# Side-chain changes at the interface of an antibody Fv and an H-NS family protein

The starting design is an antibody Fv that sits across helical and loop surfaces of its target, an H-NS histone family protein from Rhodobacterales.

Target sequence: MDIDLKQYSRSELLELTKQIDETMENKLKQNMKNALAEMVEVAKKHDVPFADVIEFYERKNRKKPAQVGLTYTNPNDPSQTWTGKGRRPAWVLEMLREGMTYDDMLT

Starting design: VH: QVQLVQSGAEVKKPGSSVKVSCKASGYTFDKFAISWVRQAPGQGLEWIGGIITKYDITNYNAKFQGRVTITVDKSTTTAYMELSSLRSEDTAVYFCARQPPRRSGRHMTVWGQGTTVTVSS VL: DIQMTQSPSSLSASVGDRVTITCKASQSIFDYLAWYQQKPGKAPKFLIYAASNLGSGVPDRFSGSGSGTDFTLTISSLQPEDFATYFCQQHYSDPLTFGQGTKLEIK

Predicted complex (target, then binder):
């Protein structure tokens, strides 16, 4: 779909950007609601409470090690990254002590 | 520097509303959740509610049923807590706090300085 | 709602003492317990999450233990700056709830 942005004024483009951002956020919320409903049904299909599935996932994620070849970004300073290889940077250790997991730091 | 800076003290009449702001800086805003906690004079800490900032998903303490609204403005990295139908027992210091975004991380690692809300006739 | 009960409500101790504060949950919270330090007129300061994991910059004289319903915070050698009120908090389920606090006074 081609949209000719040149026909709009600067103020019209700013308003369009705002509307696009709002629409994208609403679509994300709806996607999350739909995914949650499906995950609840999958847990029911397997005869387990959904809360127990979440606790099981959380326990595994707390112990999950960093994976070489992925990029980790410091949530407190996006200019700092780590590839999961070698000695852990000080910022990684700091984030773990704050209660973040490696998955929480994935780019 | 990671900071949560809250709006200034408020003096309110019973029946009115208050909206406290919490400006986050020095970190990636949508990587964390925000909770609101209050402390009445000489009392302990009471959780009001929280928000997962990335998805605007809120959860509230039932004690505040229908009186509290927690929101975020991602463009200004600011969280808000609005409490309506104020009573004298709502007089407290209100804190915002940053949390990791999941169950095992719903502890509160960085706190705002607090906002004193006084409700009096 | 999960009630959190701390003991003692207050205690006095001397510099160098070993101090133990307990926190009891009204139902199992696994290890999802945090500890905070609060000085008069200040916001709480994060110490420990998940019963035993020290936050960044927290002195190693602080330690936590426990699981299920019974938890302890220990200060191995009390320092003058440790005069404060200490709160436990369960981070297992909503509503998040705090203990009533333990005021630690330095003699």
């Amino acid at each position: 779909m081609d949209i000719d942005l040149k026909q709009y004024s600067r103020s019209e483009l700013l308003e369009l950007t705002k509307q696009i951002d709002e629409t994208m956020e609403n679509k994300l919320k709806q996607n999350m609601k739909n995914a949650l409903a499906e995950m609840v049904e999958v847990a029911k299909k397997h005869d387990v409470p959904f809360a127990d599935v979440i606790e099981f996932y959380e326990r595994k994620n707390r112990k999950k090690p960093a994976q070489v070849g992925l990029t980790y970004t410091n949530p407190n300073d996006p200019s700092q990254t780590w590839t999961g290889k070698g000695r852990r940077p000080a910022w990684v250790l700091e984030m773990l002590r704050e209660g973040m997991t490696y998955d929480d730091m994935l780019t | 520097q990671v900071q949560l800076v809250q709006s200034g003290a408020e003096v309110k009449k019973p029946g009115s509303s208050v909206k406290v702001s919490c400006k986050a800086s020095g970190y990636t805003f949508d990587k964390f959740a925000i909770s609101w906690v209050r402390q009445a004079p000489g009392q302990g800490l009471e959780w009001i509610g929280g928000i997962i900032t990335k998805y605007d998903i809120t959860n509230y303490n039932a004690k505040f049923q229908g009186r509290v609204t927690i929101t975020v403005d991602k463009s200004t990295t600011t969280a808000y807590m609005e409490l309506s139908s104020l009573r004298s027992e709502d007089t407290a210091v209100y804190f915002c706090a940053r949390q990791p975004p999941r169950r095992s991380g719903r502890h509160m690692t960085v706190w705002g300085q607090g906002t004193t809300v006084t409700v009096s006739s | 709602d999960i009630q959190m009960t701390q003991s003692p409500s207050s205690l006095s101790a001397s510099v160098g003492d070993r101090v133990t504060i307990t926190c009891k949950a009204s139902q199992s919270i696994f290890d999802y317990l945090a500890w905070y330090q609060q000085k008069p007129g200040k916001a709480p300061k994060f110490l420990i999450y998940a019963a035993s994991n020290l936050g960044s910059g927290v002195p190693d004289r602080f330690s936590g233990s426990g699981s299920g319903t019974d938890f302890t915070l220990t200060i191995s050698s009390l320092q003058p700056e440790d005069f404060a009120t200490y709160f436990c908090q369960q981070h297992y389920s909503d509503p998040l709830t705090f203990g009533q606090g333990t005021k630690l006074e330095i003699k």

All structures and effects on binding described here come from computation, not experiment. Binder residues are marked VH or VL and numbered sequentially along each chain, not by an antibody scheme.

CDR-H1 lies against target Pro75, and CDR-H2 against target Leu28 and Met32. In CDR-H3, VH Arg98 and Arg102 form salt bridges with target Glu98 and Asp104, respectively. CDR-L1 meets helical target residues Glu55 and Arg62, while VL Tyr49 and Ser56 cover the target from Leu96 to Gly99. Each design modifies the template, meaning the best design so far.

## 1. VH 102 and 104, VL 49 and 56

Changing VH Arg102 to Asn, VH Ser104 to Tyr, VL Tyr49 to Arg and VL Ser56 to Tyr leaves computed binding about the same. VH Asn102 keeps the hydrogen bond to the target Gly99 backbone and replaces the Asp104 salt bridge with a hydrogen bond. VH Tyr104 adds packing, VL Arg49 bonds to the target backbone, and VL Tyr56 rests on target Glu94 instead of Arg97. Gains and losses may cancel, and the template stays.

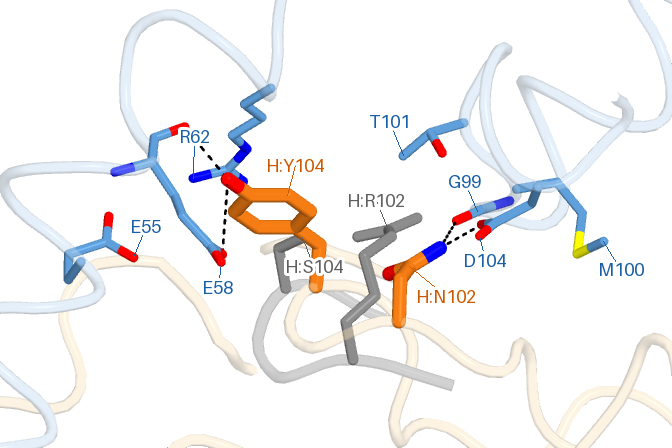
VH Arg102 to Asn and Ser104 to Tyr near target Glu58, Arg62 and Asp104, with old side chains gray, new ones orange and target residues blue. The close-ups each come from a single predicted structure, whose polar contacts are dashed; the text goes by what most predictions agree on, which may be fewer bonds.

## 2. VL 56

VL Ser56 to Asn, in CDR-L2, is predicted to be helpful. Serine only rests against target Arg97. Asparagine keeps that contact, packs against target Glu94 and hydrogen-bonds to its backbone, probably because the amide reaches farther than the hydroxyl. This design becomes the template.

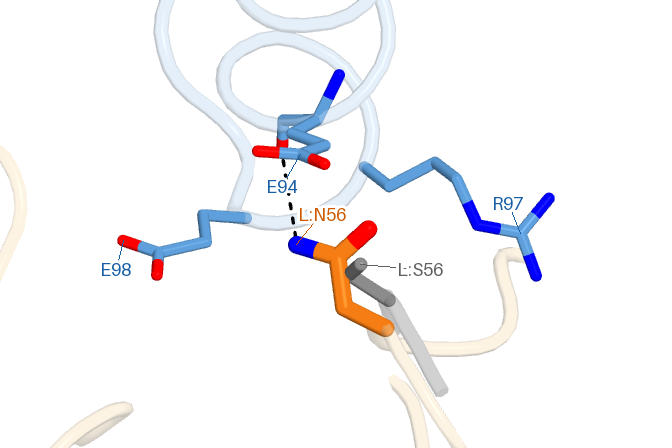
VL Ser56 to Asn beside target Glu94, Arg97 and Glu98.

## 3. VH 56, VL 49

With VH Asp56 to Gly and VL Tyr49 to Phe, computed binding goes up. In CDR-H2, glycine gives up a salt bridge to target Lys29 but removes a negative charge near target Glu25. The framework phenylalanine loses a hydrogen bond to the target Leu96 backbone while still covering Arg97 to Gly99. VH Arg103 also gains a bond to the target Ala51 backbone. Relief of repulsion may contribute, but neither change is tested alone. Both are carried forward.

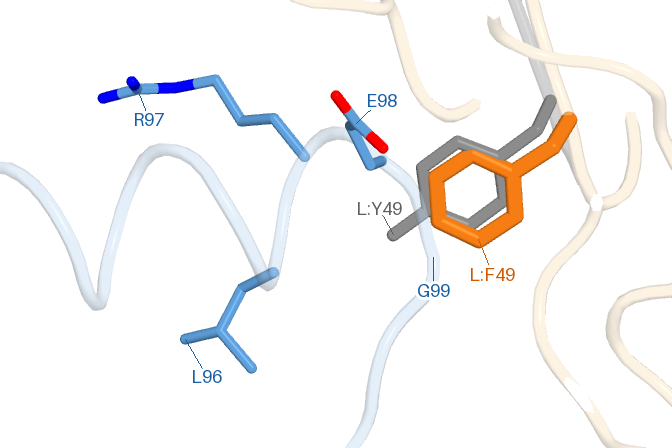
VL Tyr49 to Phe with target Leu96 through Gly99.

## 4. VH 102, VL 32

The calculation disfavors VH Arg102 to Tyr combined with VL Tyr32 to Arg. VH Tyr102 loses the links to target Gly99 and Asp104 and only grazes Glu58. VL Arg32 trades a hydrogen bond and packing at target Glu55 for salt bridges with Glu55 and Glu58, but lies near the like-charged Arg62. The new ion pairs apparently do not cover these costs, and neither change is kept.

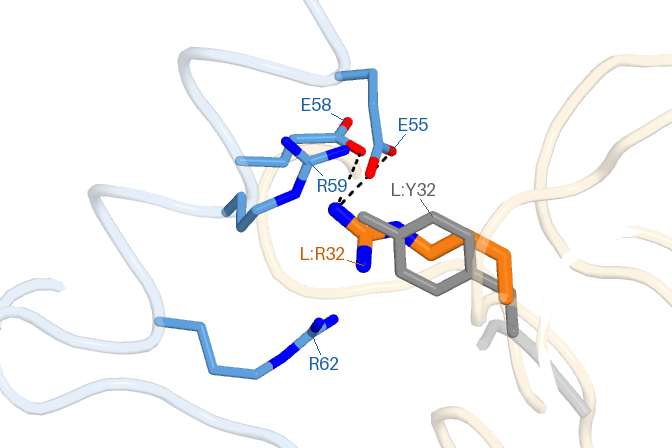
VL Tyr32 to Arg among target Glu55, Glu58, Arg59 and Arg62.

## 5. VH 31, 101 and 104, VL 30

A design with VH Lys31 to Tyr, VH Pro101 to Val, VH Ser104 to Arg and VL Phe30 to Tyr is predicted to bind more weakly. VH Tyr31 lacks lysine's hydrogen bonds to the backbone of target Asp104 and Leu106, and VH Val101 loses proline's packing against target Met100 and Asp104. VL Tyr30 leaves target Glu55, which gains a salt bridge from VH Arg104. The scattered losses plausibly outweigh that gain, and the template stands.

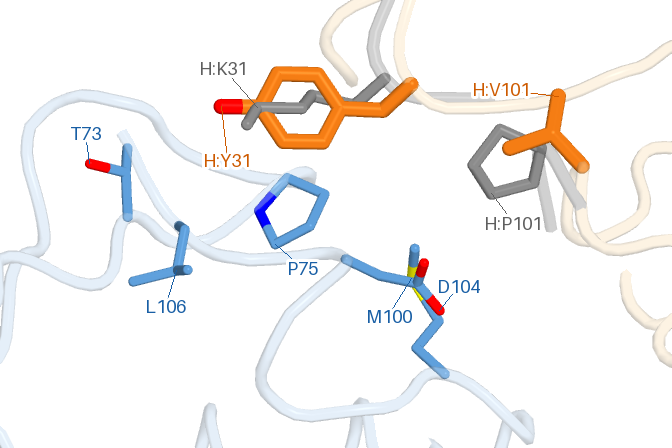
VH Lys31 to Tyr and Pro101 to Val near target Pro75, Met100, Asp104 and Leu106.

## 6. VH 57 and 102, VL 49 and 56

For VH Ile57 to Glu, VH Arg102 to Ser, VL Phe49 to Tyr and VL Asn56 to Ser, the predicted effect is negative. Both serines seem too short to replace what they remove: the VH links to target Gly99 and Asp104, and the VL bond to the target Glu94 backbone. VH Glu57 hardly reaches target Lys29. The template is unchanged.

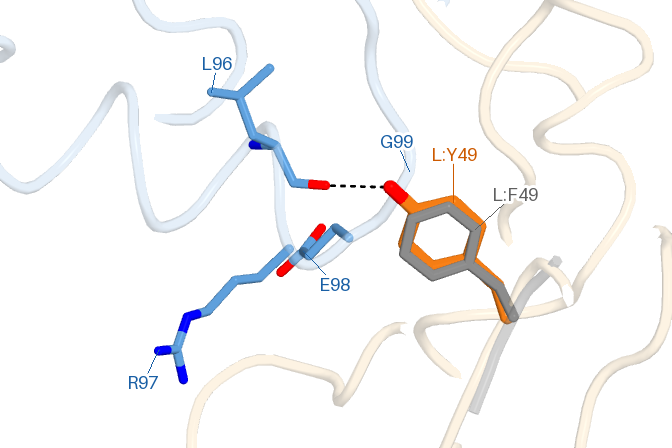
VL Phe49 to Tyr with target Leu96 through Gly99.

## 7. VL 49 and 56

When only VL Phe49 to Tyr and VL Asn56 to Ser are made, computed binding goes down. Tyrosine regains its hydrogen bond to the target Leu96 backbone, but serine merely brushes target Glu94 and Arg97. This agrees with the benefit of asparagine in design 2, although the tyrosine's share is unresolved. The template keeps VL Phe49 and Asn56.

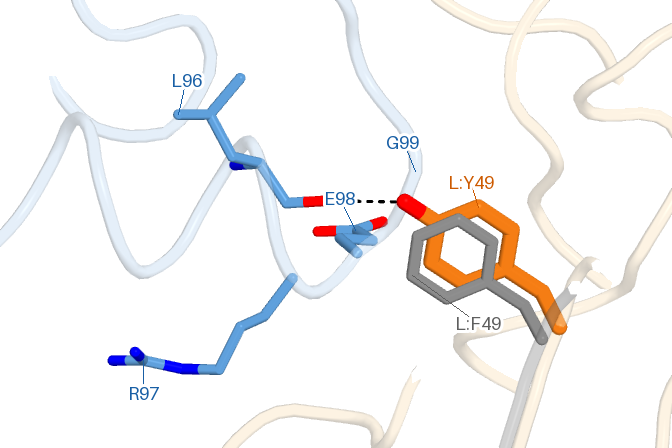
VL Phe49 to Tyr beside target Leu96, Arg97, Glu98 and Gly99.

## 8. VH 98, 104 and 109, VL 49

Together, VH Arg98 to His, VH Ser104 to Arg, VH Thr109 to Lys and VL Phe49 to Gln are predicted to be very harmful. The complex cannot be modelled reliably, so no new contacts can explain the result. In the template, VH Arg98, VH Thr109 and VL Phe49 all touch target Glu98, and disturbing them at once may undo that patch. The design is dropped.

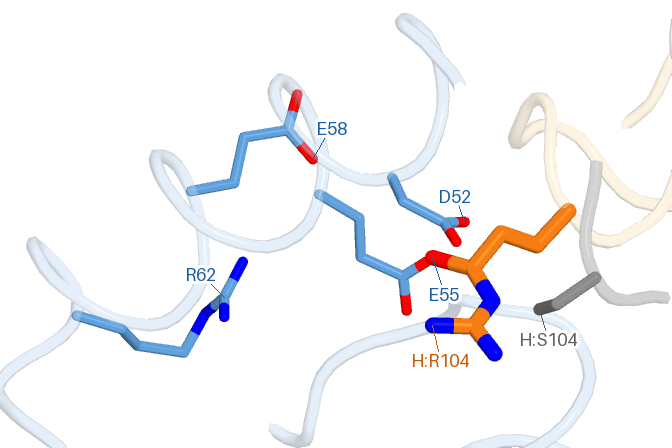
VH Ser104 to Arg with target Asp52, Glu55, Glu58 and Arg62.

## 9. VH 102 and 103

Changing VH Arg102 to Tyr and VH Arg103 to Tyr lowers computed binding. The arginines bond to target Asp104 and the backbones of Gly99 and Ala51, whereas the tyrosines make only glancing contact. Neighbors find new partners, with VH Arg106 pairing with target Glu58, but neutral rings appear to be poor substitutes on this acidic surface. Neither is retained.

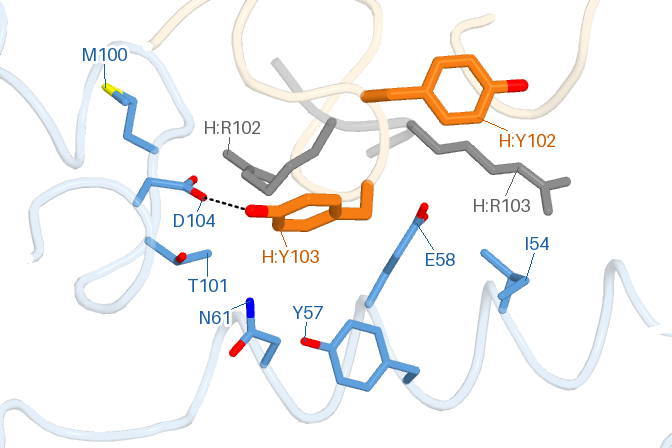
VH Arg102 to Tyr and Arg103 to Tyr near target Tyr57, Glu58 and Asp104.

## 10. VH 102 and 104

VH Arg102 to Tyr with VH Ser104 to Arg is disfavored by the calculation. The tyrosine holds no lasting contact, and VH Arg104 exchanges serine's hydrogen bonds to target Glu58 for a salt bridge with Glu55. The template stays. Every design containing VH Tyr102 loses ground, which suggests that the arginine's contacts matter, though that change never occurs alone.

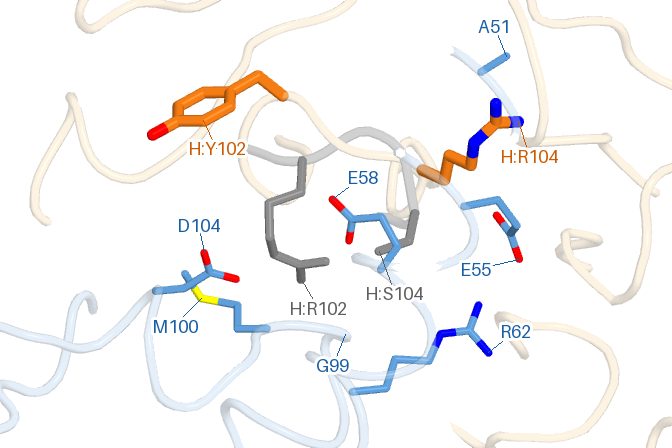
VH Arg102 to Tyr and Ser104 to Arg near target Glu55, Glu58, Gly99 and Asp104.

## 11. VH 104

VH Ser104 to Gly is predicted to be harmless, with no clear gain. Serine's hydrogen bonds and packing at target Glu58 dwindle to a light touch. Those bonds may be worth little on balance, as is common where water competes for polar groups. Serine stays in the template.

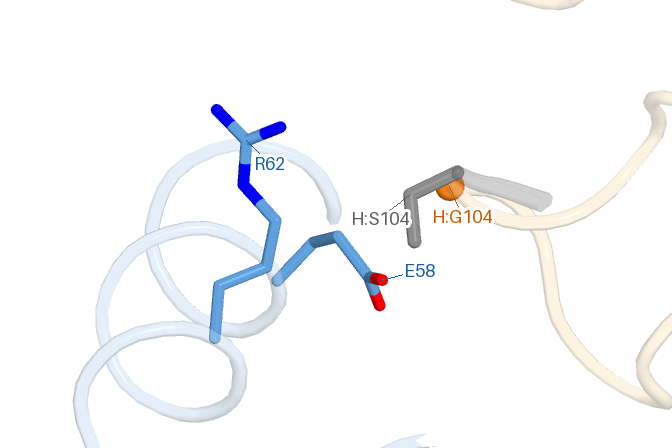
VH Ser104 to Gly beside target Glu58 and Arg62.

## 12. VH 100, 103 and 104, VL 50

A design with VH Pro100 to Phe, VH Arg103 to Ile, VH Ser104 to Gly and VL Ala50 to Trp is predicted to bind more tightly. In CDR-L2, where alanine scarcely reaches target Arg62, the broad indole ring lies against both Arg62 and Gly99. VH Ile103 keeps the packing against target Glu58, and VH Gly104 bonds to that residue through its own backbone.

VH Phe100 makes no stable contact where proline touched target Met100, and VH Tyr27 and Pro101 also lose packing. The tryptophan is a plausible source of the gain, but a reshaped CDR-H3 could also contribute. All four changes enter the template.

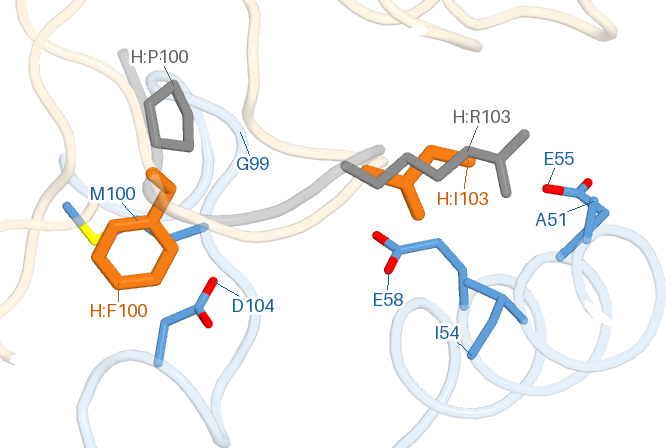
VH Arg103 to Ile and Pro100 to Phe near target Ala51, Glu58 and Met100.

## 13. VH 103, VL 31, 49 and 56

With VH Ile103 to Arg, VL Asp31 to Asn, VL Phe49 to Tyr and VL Asn56 to Ser, computed binding goes down sharply. In CDR-L1, neutral VL Asn31 loses aspartate's salt bridges with target Arg59 and Arg62. The other three residues all make polar contacts, including a salt bridge from VH Arg103 to target Glu55. The missing carboxylate is a likely cause, alongside the pair already disfavored in design 7. Nothing is carried forward.

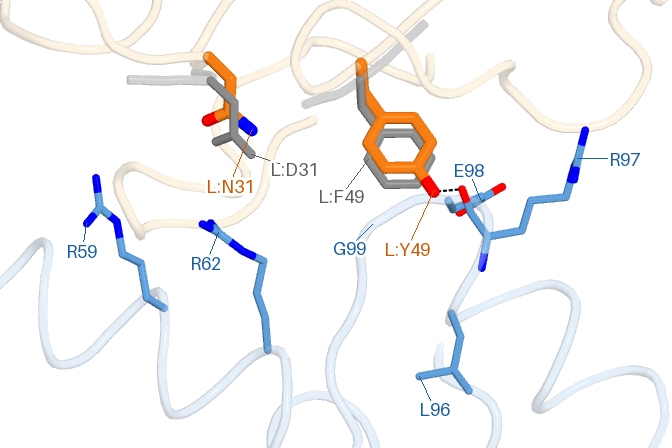
VL Phe49 to Tyr and Asp31 to Asn with target Arg59, Arg62 and Leu96 through Gly99.

## 14. VL 91

VL His91 to Tyr has an essentially neutral predicted effect. Neither side chain at this CDR-L3 position steadily touches the target. Packing against target Gly99 passes from VL Trp50 to VH Phe100, apparently an even exchange. The template keeps histidine.

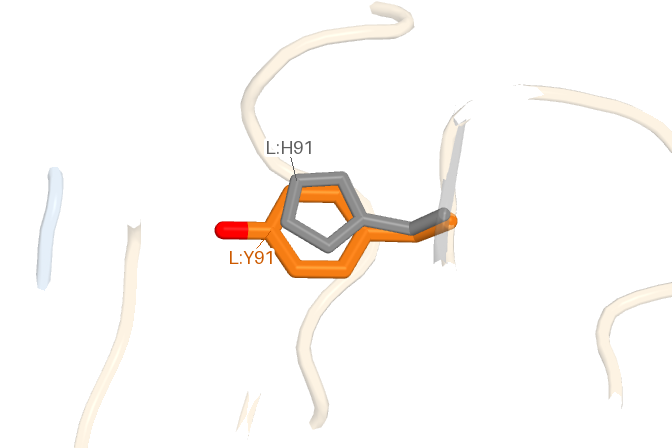
VL His91 to Tyr, with no target residue close enough to be drawn.

## 15. VH 104, VL 31

The pair VH Gly104 to His and VL Asp31 to Asn is strongly disfavored by the calculation. Histidine loses glycine's backbone hydrogen bond to target Glu58 and only skims the helix. Asparagine again forfeits the salt bridges with target Arg59 and Arg62. The parallel with design 13 points to the lost charge, though histidine's bulk may add to the cost. The template stands.

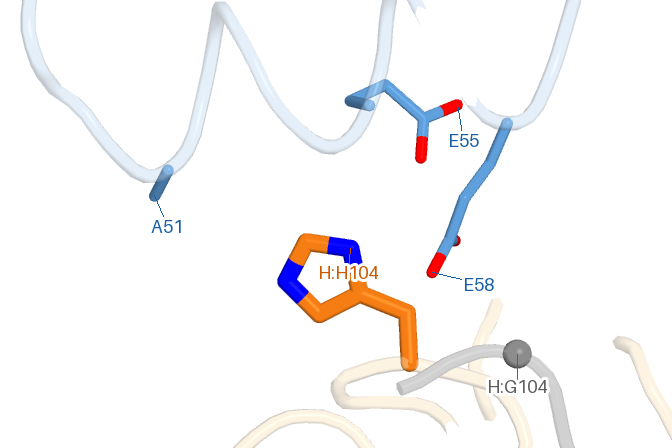
VH Gly104 to His near target Ala51, Glu55 and Glu58, with the old binder laid onto the new pose.

## 16. VL 30

Changing VL Phe30 to Asn leaves computed binding roughly level. Ring packing against target Glu55 gives way to a hydrogen bond with the same residue, so this CDR-L1 position seems to accept either interaction. Phenylalanine remains in the template.

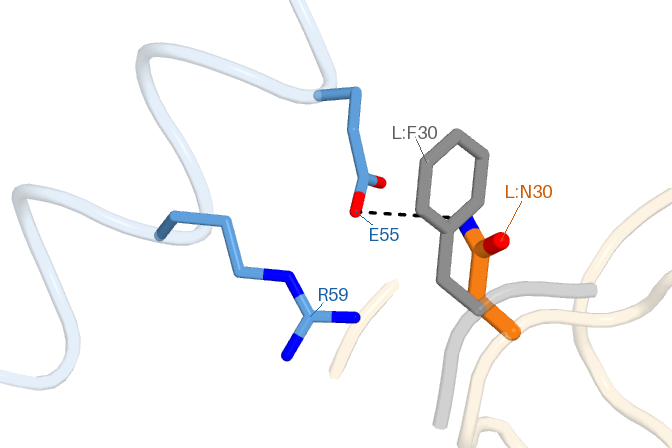
VL Phe30 to Asn beside target Glu55 and Arg59.

## 17. VH 57, VL 31

For VH Ile57 to His and VL Asp31 to Ile, the predicted effect is strongly negative. Histidine loses isoleucine's packing against target Lys29 and Met32, and the neighboring VH Gly56 loses its backbone bond to Lys29. VL Ile31 touches target Arg62 but cannot form salt bridges, suggesting that packing does not replace charge here. Either site could contribute, and neither change is kept.

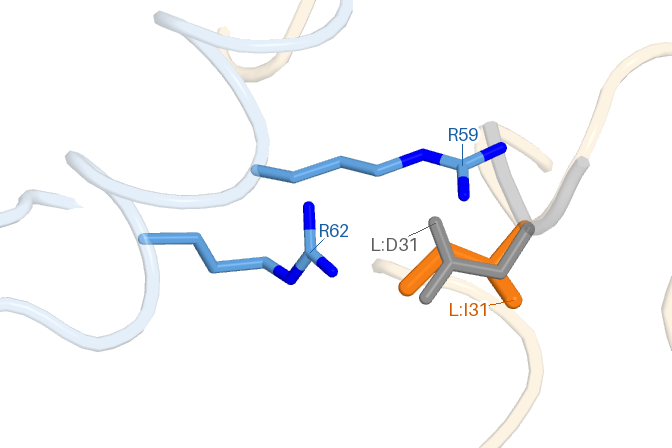
VL Asp31 to Ile beside target Arg59 and Arg62.

## The resulting design

Design 12 is the best overall and is predicted to bind far more tightly than the starting design, with moderate confidence in its modelled interface. It carries VH Gly56, Phe100, Ile103 and Gly104, together with VL Phe49, Trp50 and Asn56.

Final sequence: VH: QVQLVQSGAEVKKPGSSVKVSCKASGYTFDKFAISWVRQAPGQGLEWIGGIITKYGITNYNAKFQGRVTITVDKSTTTAYMELSSLRSEDTAVYFCARQFPRIGGRHMTVWGQGTTVTVSS VL: DIQMTQSPSSLSASVGDRVTITCKASQSIFDYLAWYQQKPGKAPKFLIFWASNLGNGVPDRFSGSGSGTDFTLTISSLQPEDFATYFCQQHYSDPLTFGQGTKLEIK

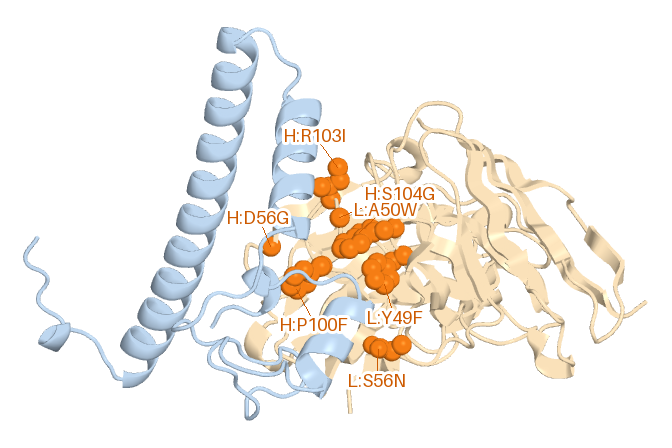
The final complex, with the target pale blue, the binder pale orange and side chains that differ from the start as orange spheres.

## What this target wants from a binder

The predictions favor charges matched to their local partners. An acidic residue at VL 31 pairs with target Arg59 and Arg62, and every design removing it loses much computed binding, though always with other changes present. VH 102 favors a polar side chain that bonds to both target Asp104 and the Gly99 backbone: arginine does so, and asparagine is tolerated in one combination. VH Arg98 pairs with target Glu98, although the evidence for its importance is less direct.

Along target Glu94 to Gly99, the calculation favors an amide at VL 56, the only gain traced to a single change. Aromatic rings at VL 49 and 50 belong to favored combinations, as do glycine at VH 56, beside the hydrophobic VH Ile57, and isoleucine and glycine at VH 103 and 104. VL 30 and 91 tolerate the single changes tried.

The predictions argue against neutralizing VL Asp31, placing tyrosine or serine at VH 102, or disturbing several partners of target Glu98 at once. They also give no support to adding arginine at VL 32 or VH 104, since those designs are disfavored even when new salt bridges form.